# Edits to an antibody Fv directed at a Pseudomonadota monooxygenase

The target was an antibiotic biosynthesis monooxygenase from Pseudomonadota: MPAERILIVGTIRISPGSLERARPAMAAMIHASRKEPGCLAYSYAEDVIEPGLVRVTEIWESHAALSAHFASDHLRQWRESWETIGVRDRRLHAYAIGEAEET

The starting Fv, with heavy (HC) and light (LC) chains each numbered sequentially, was: VH: QVQLVESGGGVVQPGGSLRLSCAASGFSLDNVNIHWVRQVPGKGLEWVAIILQELGLKYYADSVQGRFTISRDNSKKTLFLRMNSLRAEDTAVYYCAKPGVSASSKDYWGQGTLVTVSS VL: DIQMTQSPSTLSASVGDRVTITCRASQGIYNVLAWYQQKPGKAPKLLIYKASNLESGVPSRFSGSGSGTEFTLTITSLQPEDFATYYCQQLYNSYTFGQGTKVEIK

Modelled complex:
């Protein structure tokens, strides 16, 4: 059986005027996450309609890779910055997925 | 002091059920993932299940999928492993463990609780 | 499933010896491998995480190396308290342990 990959999708909110100030911390989190073994995709993207709504997309090779991500120092550091940056309303969901197909 | 203490082991007949508990104290408030790991006496270690504290996601070894259920009660800092449809090969010492995965995430294991499945 | 094969299964050694235990993964696991020590009647104790990082409080005579599929645990000067069983564990895709290596006094 193919290994089950994990798709994480959801949103966080950052005060619209604060996104540029938050960019270095967000970039650091993304860069560190993309280096993790089993991270297949990791991105934050601002919604073009709702300023400050940031869409989160992650793909992990396995639940073990995702588990290690949740225990990582860079995730802890990112979460410690949330109060200062104004990150709120985190809503993430996990889905078991198969391998990607080109379209 | 970080401490994990298992309980609830005992003797049960094949096809029976048992619920193990893992009481946690002194825990770090960081991202904590707790495993159940078992060891047949005189044999090696086998991973059984994990619950991810953050999202409550649960994963199981193929050997126990569909028969065992991991859960937690955050108000009591307690994890559970409910074992149904027990088989002789489930006889083992069951440990709960918090793995060390970084410089700031130290490894902790309980002392284990013995489950014996025999008729 | 990723299989983890340790060698040797049993190793006889004397105090002061340099011992080496190897662990091979059936597919690449990057450096996502841990080494544990277990004494009879006790829970396992983490020695090495991420293949080469020494856990806090573990003596410096222990070291780990390797990546991909081949990994090594080394004890540079075996002490009386090091007679135990050693396990590797991959944590890349599920959490598979090797079968163990028992280090016995010669």
């Amino acid at each position: 059986m193919p290994a089950e990959r994990i798709l994480i999708v959801g949103t966080i909110r950052i005060s619209p005027g604060s996104l540029e100030r938050a960019r270095p911390a967000m970039a650091a989190m993304i860069h560190a996450s993309r280096k993790e073994p089993g991270c297949l995709a990791y991105s934050y993207a601002e919604d073009v309609i709702e300023p400050g709504l940031v869409r989160v997309t992650e793909i992990w090779e396995s639940h073990a890779a995702l588990s290690a991500h949740f225990a990582s120092d860079h995730l802890r550091q990112w979460r410690e910055s949330w109060e200062t940056i104004g990150v709120r309303d985190r809503r993430l969901h996990a889905y078991a997925i198969g391998e990607a197909e080109e379209t | 002091q970080v401490q994990l203490v298992e309980s609830g082991g005992g003797v049960v007949q094949p096809g029976g059920s048992l619920r193990l508990s893992c009481a946690a104290s002194g825990f770090s408030l960081d991202n904590v993932n707790i495993h159940w790991v078992r060891q047949v006496p005189g044999k090696g270690l086998e991973w059984v299940a994990i619950i991810l504290q953050e999202l409550g996601l649960k994963y199981y070894a193929d050997s126990v999928q569909g028969r065992f259920t991991i859960s937690r009660d955050n108000s009591k800092k307690t994890l559970f492993l409910r074992m149904n449809s027990l088989r002789a090969e489930d006889t083992a010492v069951y440990y709960c463990a918090k793995p060390g995965v970084s410089a700031s995430s130290k490894d902790y294991w309980g002392q284990g609780t013995l489950v014996t499945v025999s008729s | 499933d990723i299989q983890m094969t340790q060698s040797p299964s049993t190793l006889s050694a004397s105090v002061g010896d340099r011992v080496t235990i190897t662990c091979r993964a059936s597919q690449g696991i990057y450096n996502v491998l841990a080494w544990y020590q277990q004494k009879p009647g006790k829970a396992p104790k983490l020695l090495i995480y991420k293949a080469s990082n020494l856990e806090s409080g573990v003596p410096s005579r222990f070291s780990g190396s390797g990546s991909g599929t081949e990994f090594t645990l080394t004890i540079t000067s075996l002490q009386p308290e090091d007679f135990a069983t050693y396990y590797c564990q991959q944590l890349y895709n599920s959490y598979t342990f090797g079968q163990g290596t028992k280090v016995e006094i010669k």

All structures and binding outcomes here were predicted, and none rests on an affinity measurement.

## HC D30E/E54Q

With HC D30E/E54Q, the predicted hold on the target was essentially unchanged, and the starting Fv remained the working design. HC position 30 made no lasting contact as either residue. In CDR-H2, neutral Q54 still lay against target F70 but lost the salt bridges of E54 to target R79 and R90, which therefore seemed dispensable.

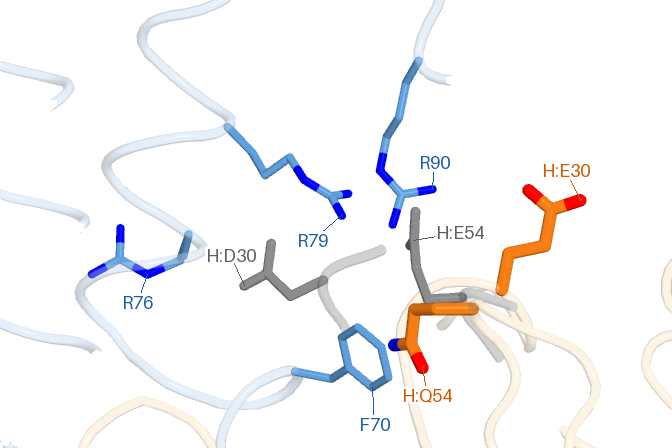
HC D30E/E54Q near target F70, R76, R79 and R90, with old side chains gray, new ones orange and target residues blue. Dashes in these pictures mark polar contacts in a single prediction; the text follows the consensus of the predictions, so the two can differ.

## LC Y95K

In the LC Y95K variant, predicted recognition of the target was far poorer. LC Y95, in CDR-L3, had rested on the helical target residues H63 and A64 and hydrogen-bonded to S67. The variant could not be placed reliably, but a flexible, charged lysine was probably a poor substitute for that ring.

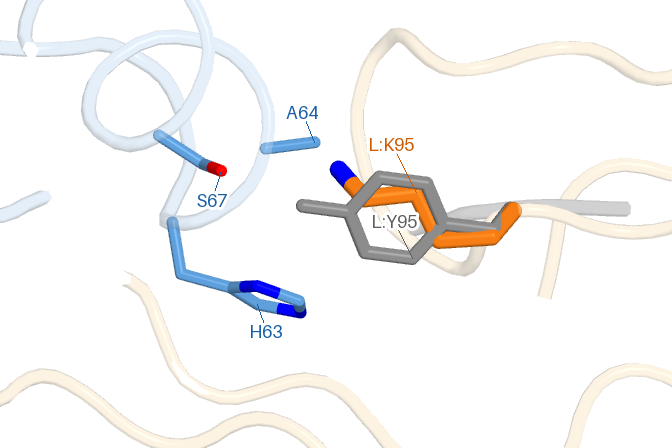
LC Y95K overlaid on the earlier pose, with target H63, A64 and S67.

## HC N33T and LC N93R

The variant carrying HC N33T and LC N93R was predicted to bind about as well as the working design and was not kept. In CDR-H1, T33 retained a hydrogen bond to target S67 but lost the one to its backbone. In CDR-L3, R93 exchanged contact with target S62 for a salt bridge to E61. These changes may have offset each other, or each may have mattered little.

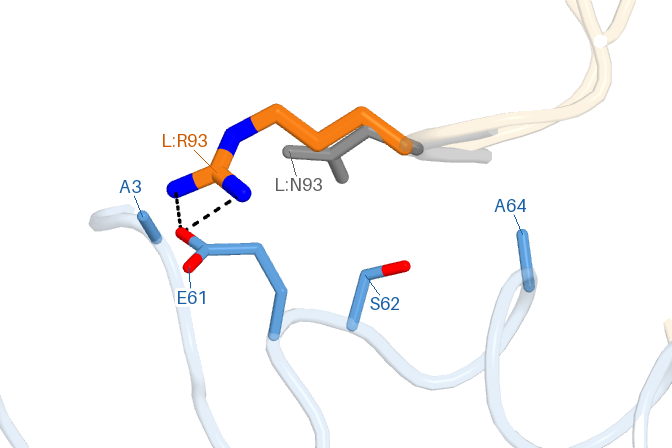
LC N93R beside target A3, E61, S62 and A64.

## HC L52Y/Y59Q

For the HC L52Y/Y59Q variant, the computed strength of binding shrank sharply, and no dependable binding mode emerged. Both edits lay in CDR-H2, where L52 had nestled against target L66, S67 and F70, and Y59 had covered I6 and H63. Crowding by the new tyrosine, loss of the old one, or both could have been responsible.

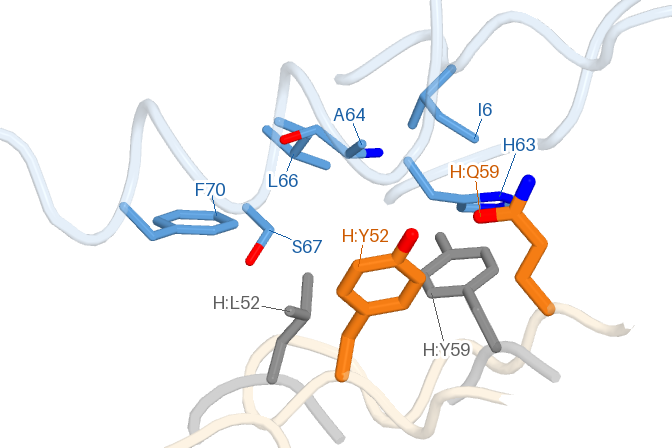
HC L52Y/Y59Q with target I6, H63, A64, L66, S67 and F70.

## HC Y59N

HC Y59N lowered the predicted affinity. Asparagine still touched target H63 but no longer reached I6 on a nearby strand. HC I50 and the backbone of HC L57 gained contact with H63, while LC Y95 lost its packing there. A short amide apparently could not replace a ring spanning helix and strand.

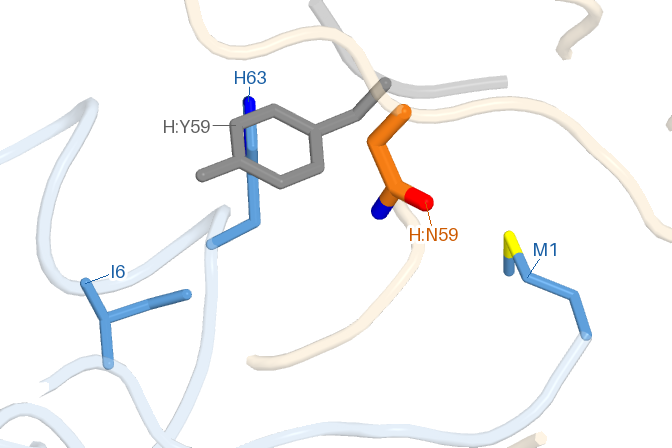
HC Y59N with target M1, I6 and H63.

## HC L57R

With HC L57R, the modelled hold on the target loosened greatly, leaving the binder's position uncertain. L57, in CDR-H2, had made a nonpolar contact with target A94 on a strand. A long, charged side chain was plausibly hard to accommodate there.

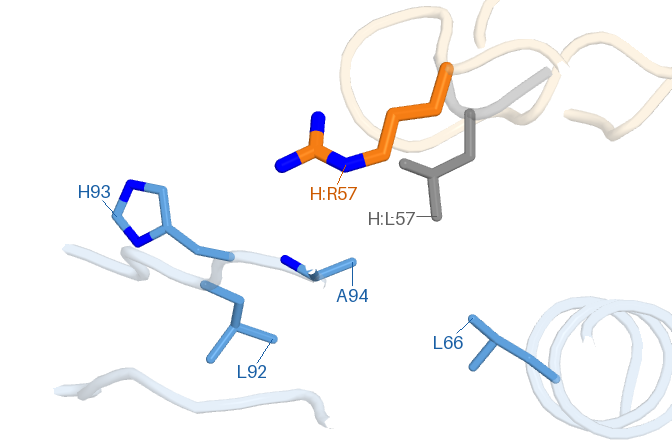
HC L57R overlaid on the earlier pose, with target L66, L92, H93 and A94.

## HC D30G/L57V

In the HC D30G/L57V variant, recognition was predicted to be poorer. The shorter V57 met target H63 instead of A94, while G30 made no persistent contact. HC Q53 gained packing and a backbone hydrogen bond at target F70, evidently without compensating. Lost reach at position 57 was a possible cause, as was added flexibility from the glycine.

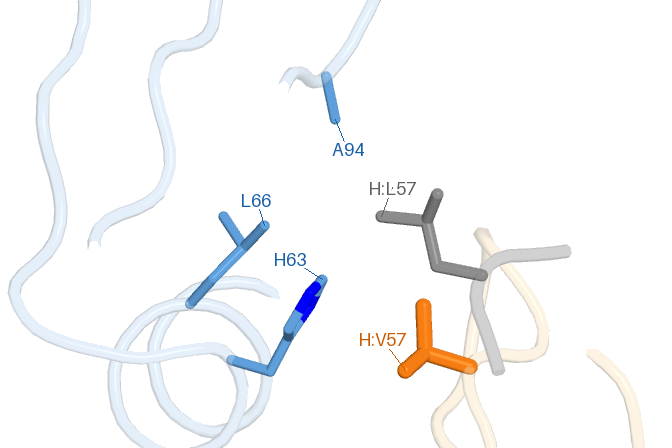
HC L57V with target H63, L66 and A94.

## LC N31D/Y95W

The LC N31D/Y95W variant was expected to bind far worse and yielded no trustworthy complex. LC N31, in CDR-L1, had only grazed target P37. Tryptophan preserved aromatic character at position 95 but added bulk and removed the hydroxyl available to target S67. It was the likelier cause, although the new charge at position 31 could not be excluded.

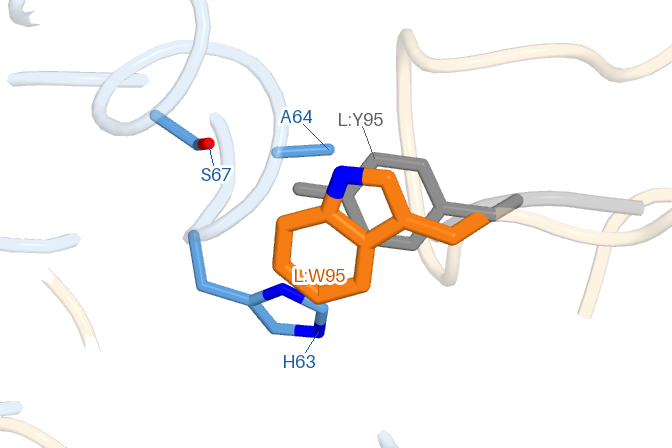
LC Y95W with target H63, A64 and S67.

## HC L52Y and LC L91E

For the variant combining HC L52Y and LC L91E, predicted binding strength fell steeply, with no well-defined pose. LC L91, in CDR-L3, had merely brushed target A64, but glutamate may have brought an unpaired charge to the interface. The recurrence of a large loss with HC Y52 suggested that its ring crowded the target helix, though it was never tested alone.

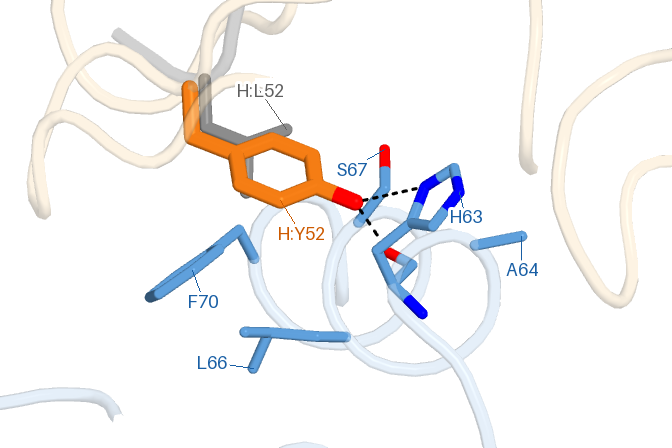
HC L52Y with target H63, A64, L66, S67 and F70.

## HC N33M

HC N33M greatly reduced the computed affinity, and the complex could not be modelled with confidence. N33 had hydrogen-bonded to target S67, including its backbone, which methionine could not reproduce. Since threonine had been tolerated, the position appeared to suit a small polar residue.

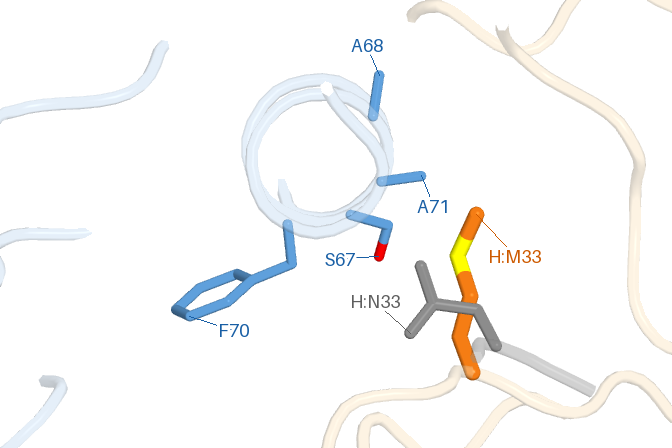
HC N33M with target S67, A68, F70 and A71.

## HC N31Y and LC V32A

With HC N31Y and LC V32A, the predicted hold was much looser, and no convincing arrangement was found. In CDR-H1, a bulky ring replaced the amide that had hydrogen-bonded to target R79. In CDR-L1, alanine shortened the side chain that had rested on target P37. Their contributions could not be separated.

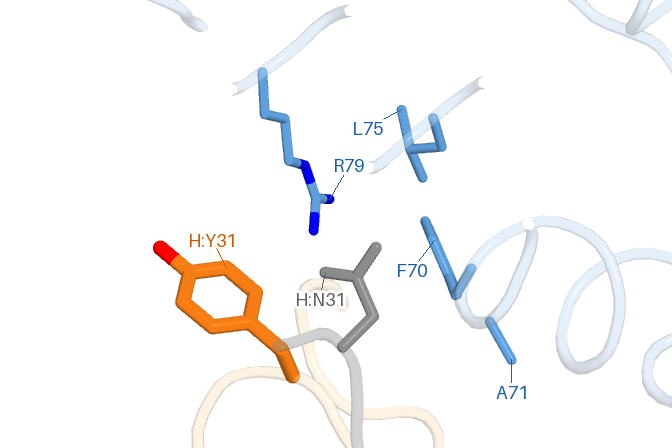
HC N31Y with target F70, A71, L75 and R79.

## HC D30A and LC Y92R

In the variant with HC D30A and LC Y92R, predicted recognition was better, and it became the working design. In CDR-L3, R92 gave up the tyrosine's contacts with target P37 and G38 but formed a salt bridge to E61 and kept the backbone hydrogen bond to S62. LC Y30 also gained a hydrogen bond to E61, while LC N93 lost contact with S62.

HC A30 had no stable contact, yet HC Q53 engaged target F70, as it had alongside G30. Charge pairing at the acidic loop was a plausible source of the gain, but an indirect effect of A30 remained possible.

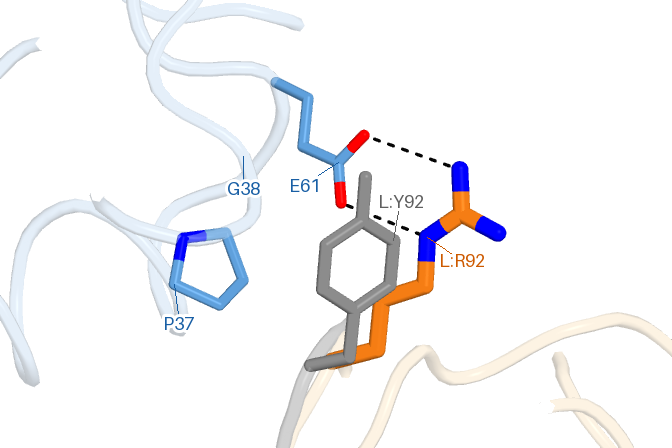
LC Y92R with target P37, G38 and E61.

## LC Y95P

The LC Y95P variant was predicted to bind far worse than the new working design and could not be positioned with any certainty. Proline removed the ring lying over target H63 and A64 and may also have distorted CDR-L3. Like the lysine and tryptophan variants, it pointed to a specific preference for tyrosine.

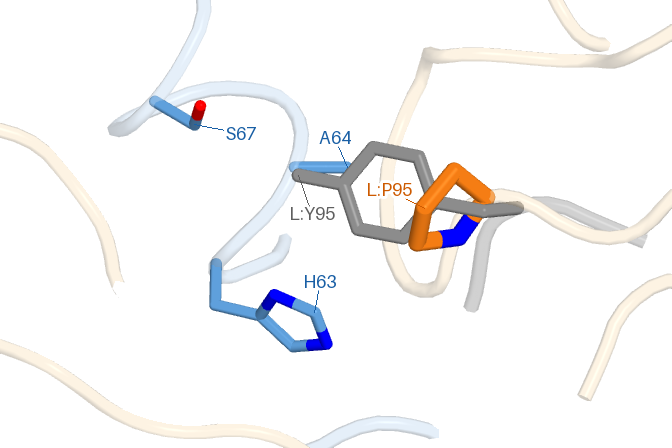
LC Y95P overlaid on the earlier pose, with target H63, A64 and S67.

## HC L55M and LC S94G

For the variant with HC L55M and LC S94G, modelled binding strength grew, and both edits entered the working design. In CDR-H2, L55 had contacted only target F70, whereas the longer, flexible M55 also reached the strand residues L92, H93 and A94. G94, in CDR-L3, only skimmed target H63 and A64. LC N93 regained contact with target S62 and LC Y95 its hydrogen bond to S67, while HC N33 lost one to S67. The methionine's wider reach offered the simplest explanation.

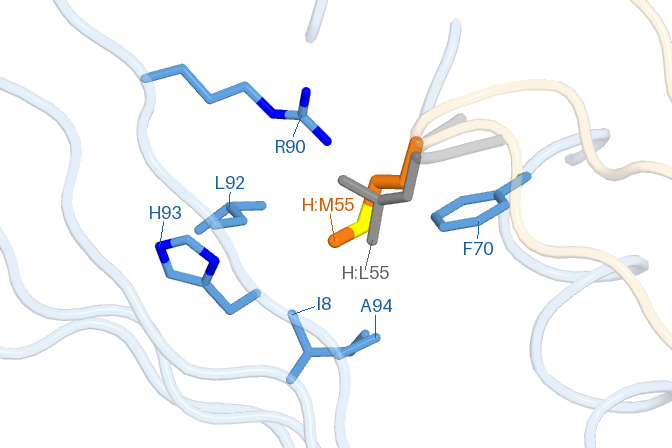
HC L55M with target I8, F70, R90, L92, H93 and A94.

## HC V32A and LC G94S

HC V32A with LC G94S left the predicted affinity about the same, and neither edit was adopted. HC position 32, in CDR-H1, made no sustained contact before or after, nor did the restored LC S94. HC S102 gained a hydrogen bond to target D73, and LC N93 lost contact with S62. Tolerance of this reversion supported HC M55 as the source of the preceding gain, unless A32 had masked a loss.

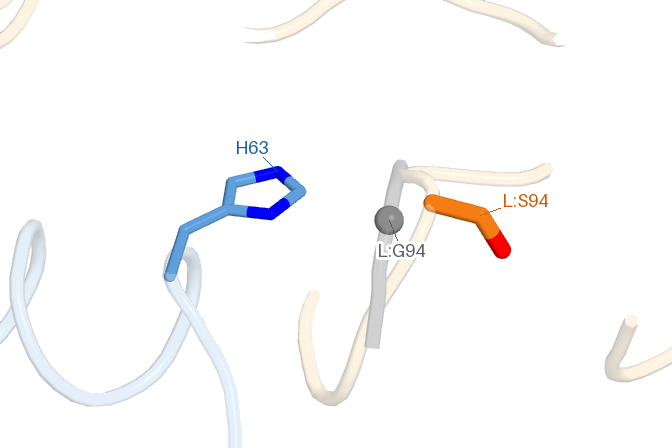
LC G94S beside target H63.

## HC L52M

With HC L52M, the predicted hold on the target tightened, and the edit joined the working design. M52 kept the leucine's contacts with target L66, S67 and F70 and extended to H63. LC Y95 gained a hydrogen bond to H63, while HC N33 lost packing against S67. An unbranched, flexible side chain could probably follow the helix more closely than leucine or a rigid tyrosine.

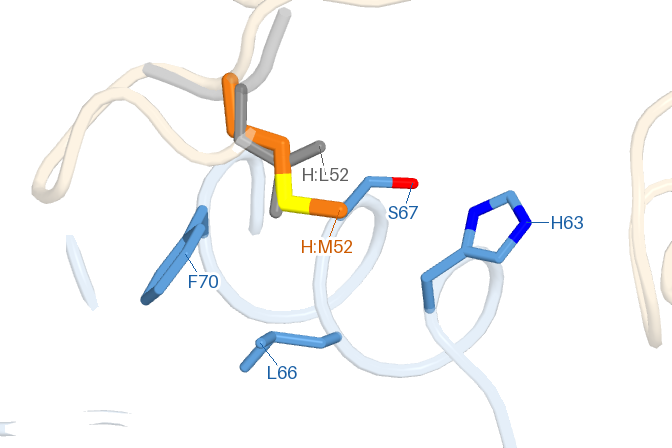
HC L52M with target H63, L66, S67 and F70.

## The design with HC D30A/L52M/L55M and LC Y92R/S94G

The best design carried these five edits, had a confidently modelled interface and was predicted to bind far better than the starting Fv.

Its sequence was: VH: QVQLVESGGGVVQPGGSLRLSCAASGFSLANVNIHWVRQVPGKGLEWVAIIMQEMGLKYYADSVQGRFTISRDNSKKTLFLRMNSLRAEDTAVYYCAKPGVSASSKDYWGQGTLVTVSS VL: DIQMTQSPSTLSASVGDRVTITCRASQGIYNVLAWYQQKPGKAPKLLIYKASNLESGVPSRFSGSGSGTEFTLTITSLQPEDFATYYCQQLRNGYTFGQGTKVEIK

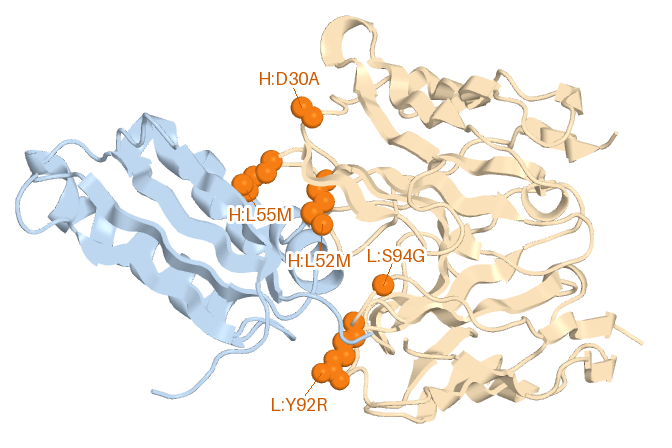
The final complex, with the target pale blue, the binder pale orange and side chains differing from the start as orange spheres.

## What the predictions favored

The predictions favored close coverage of the target helix from H63 to F70 and the adjacent strands. Flexible nonpolar side chains suited this surface, with methionine at HC 52 along the helix and at HC 55 reaching from F70 to I8 and L92–A94. Leucine at HC 57 and tyrosines at HC 59 and LC 95 were best retained, as was a small polar residue at HC 33 facing target S67. Arginine at LC 92 complemented target E61, although its benefit was not isolated. HC W47 against target H63, and HC S102 and S104 bonding to D73, added untested support, while the salt bridges of HC E54 appeared optional.

The predictions disfavored replacing LC Y95, shortening HC Y59, or introducing arginine at HC 57 or methionine at HC 33. On the weaker evidence of paired edits, they also argued against tyrosine at HC 52 and valine at HC 57.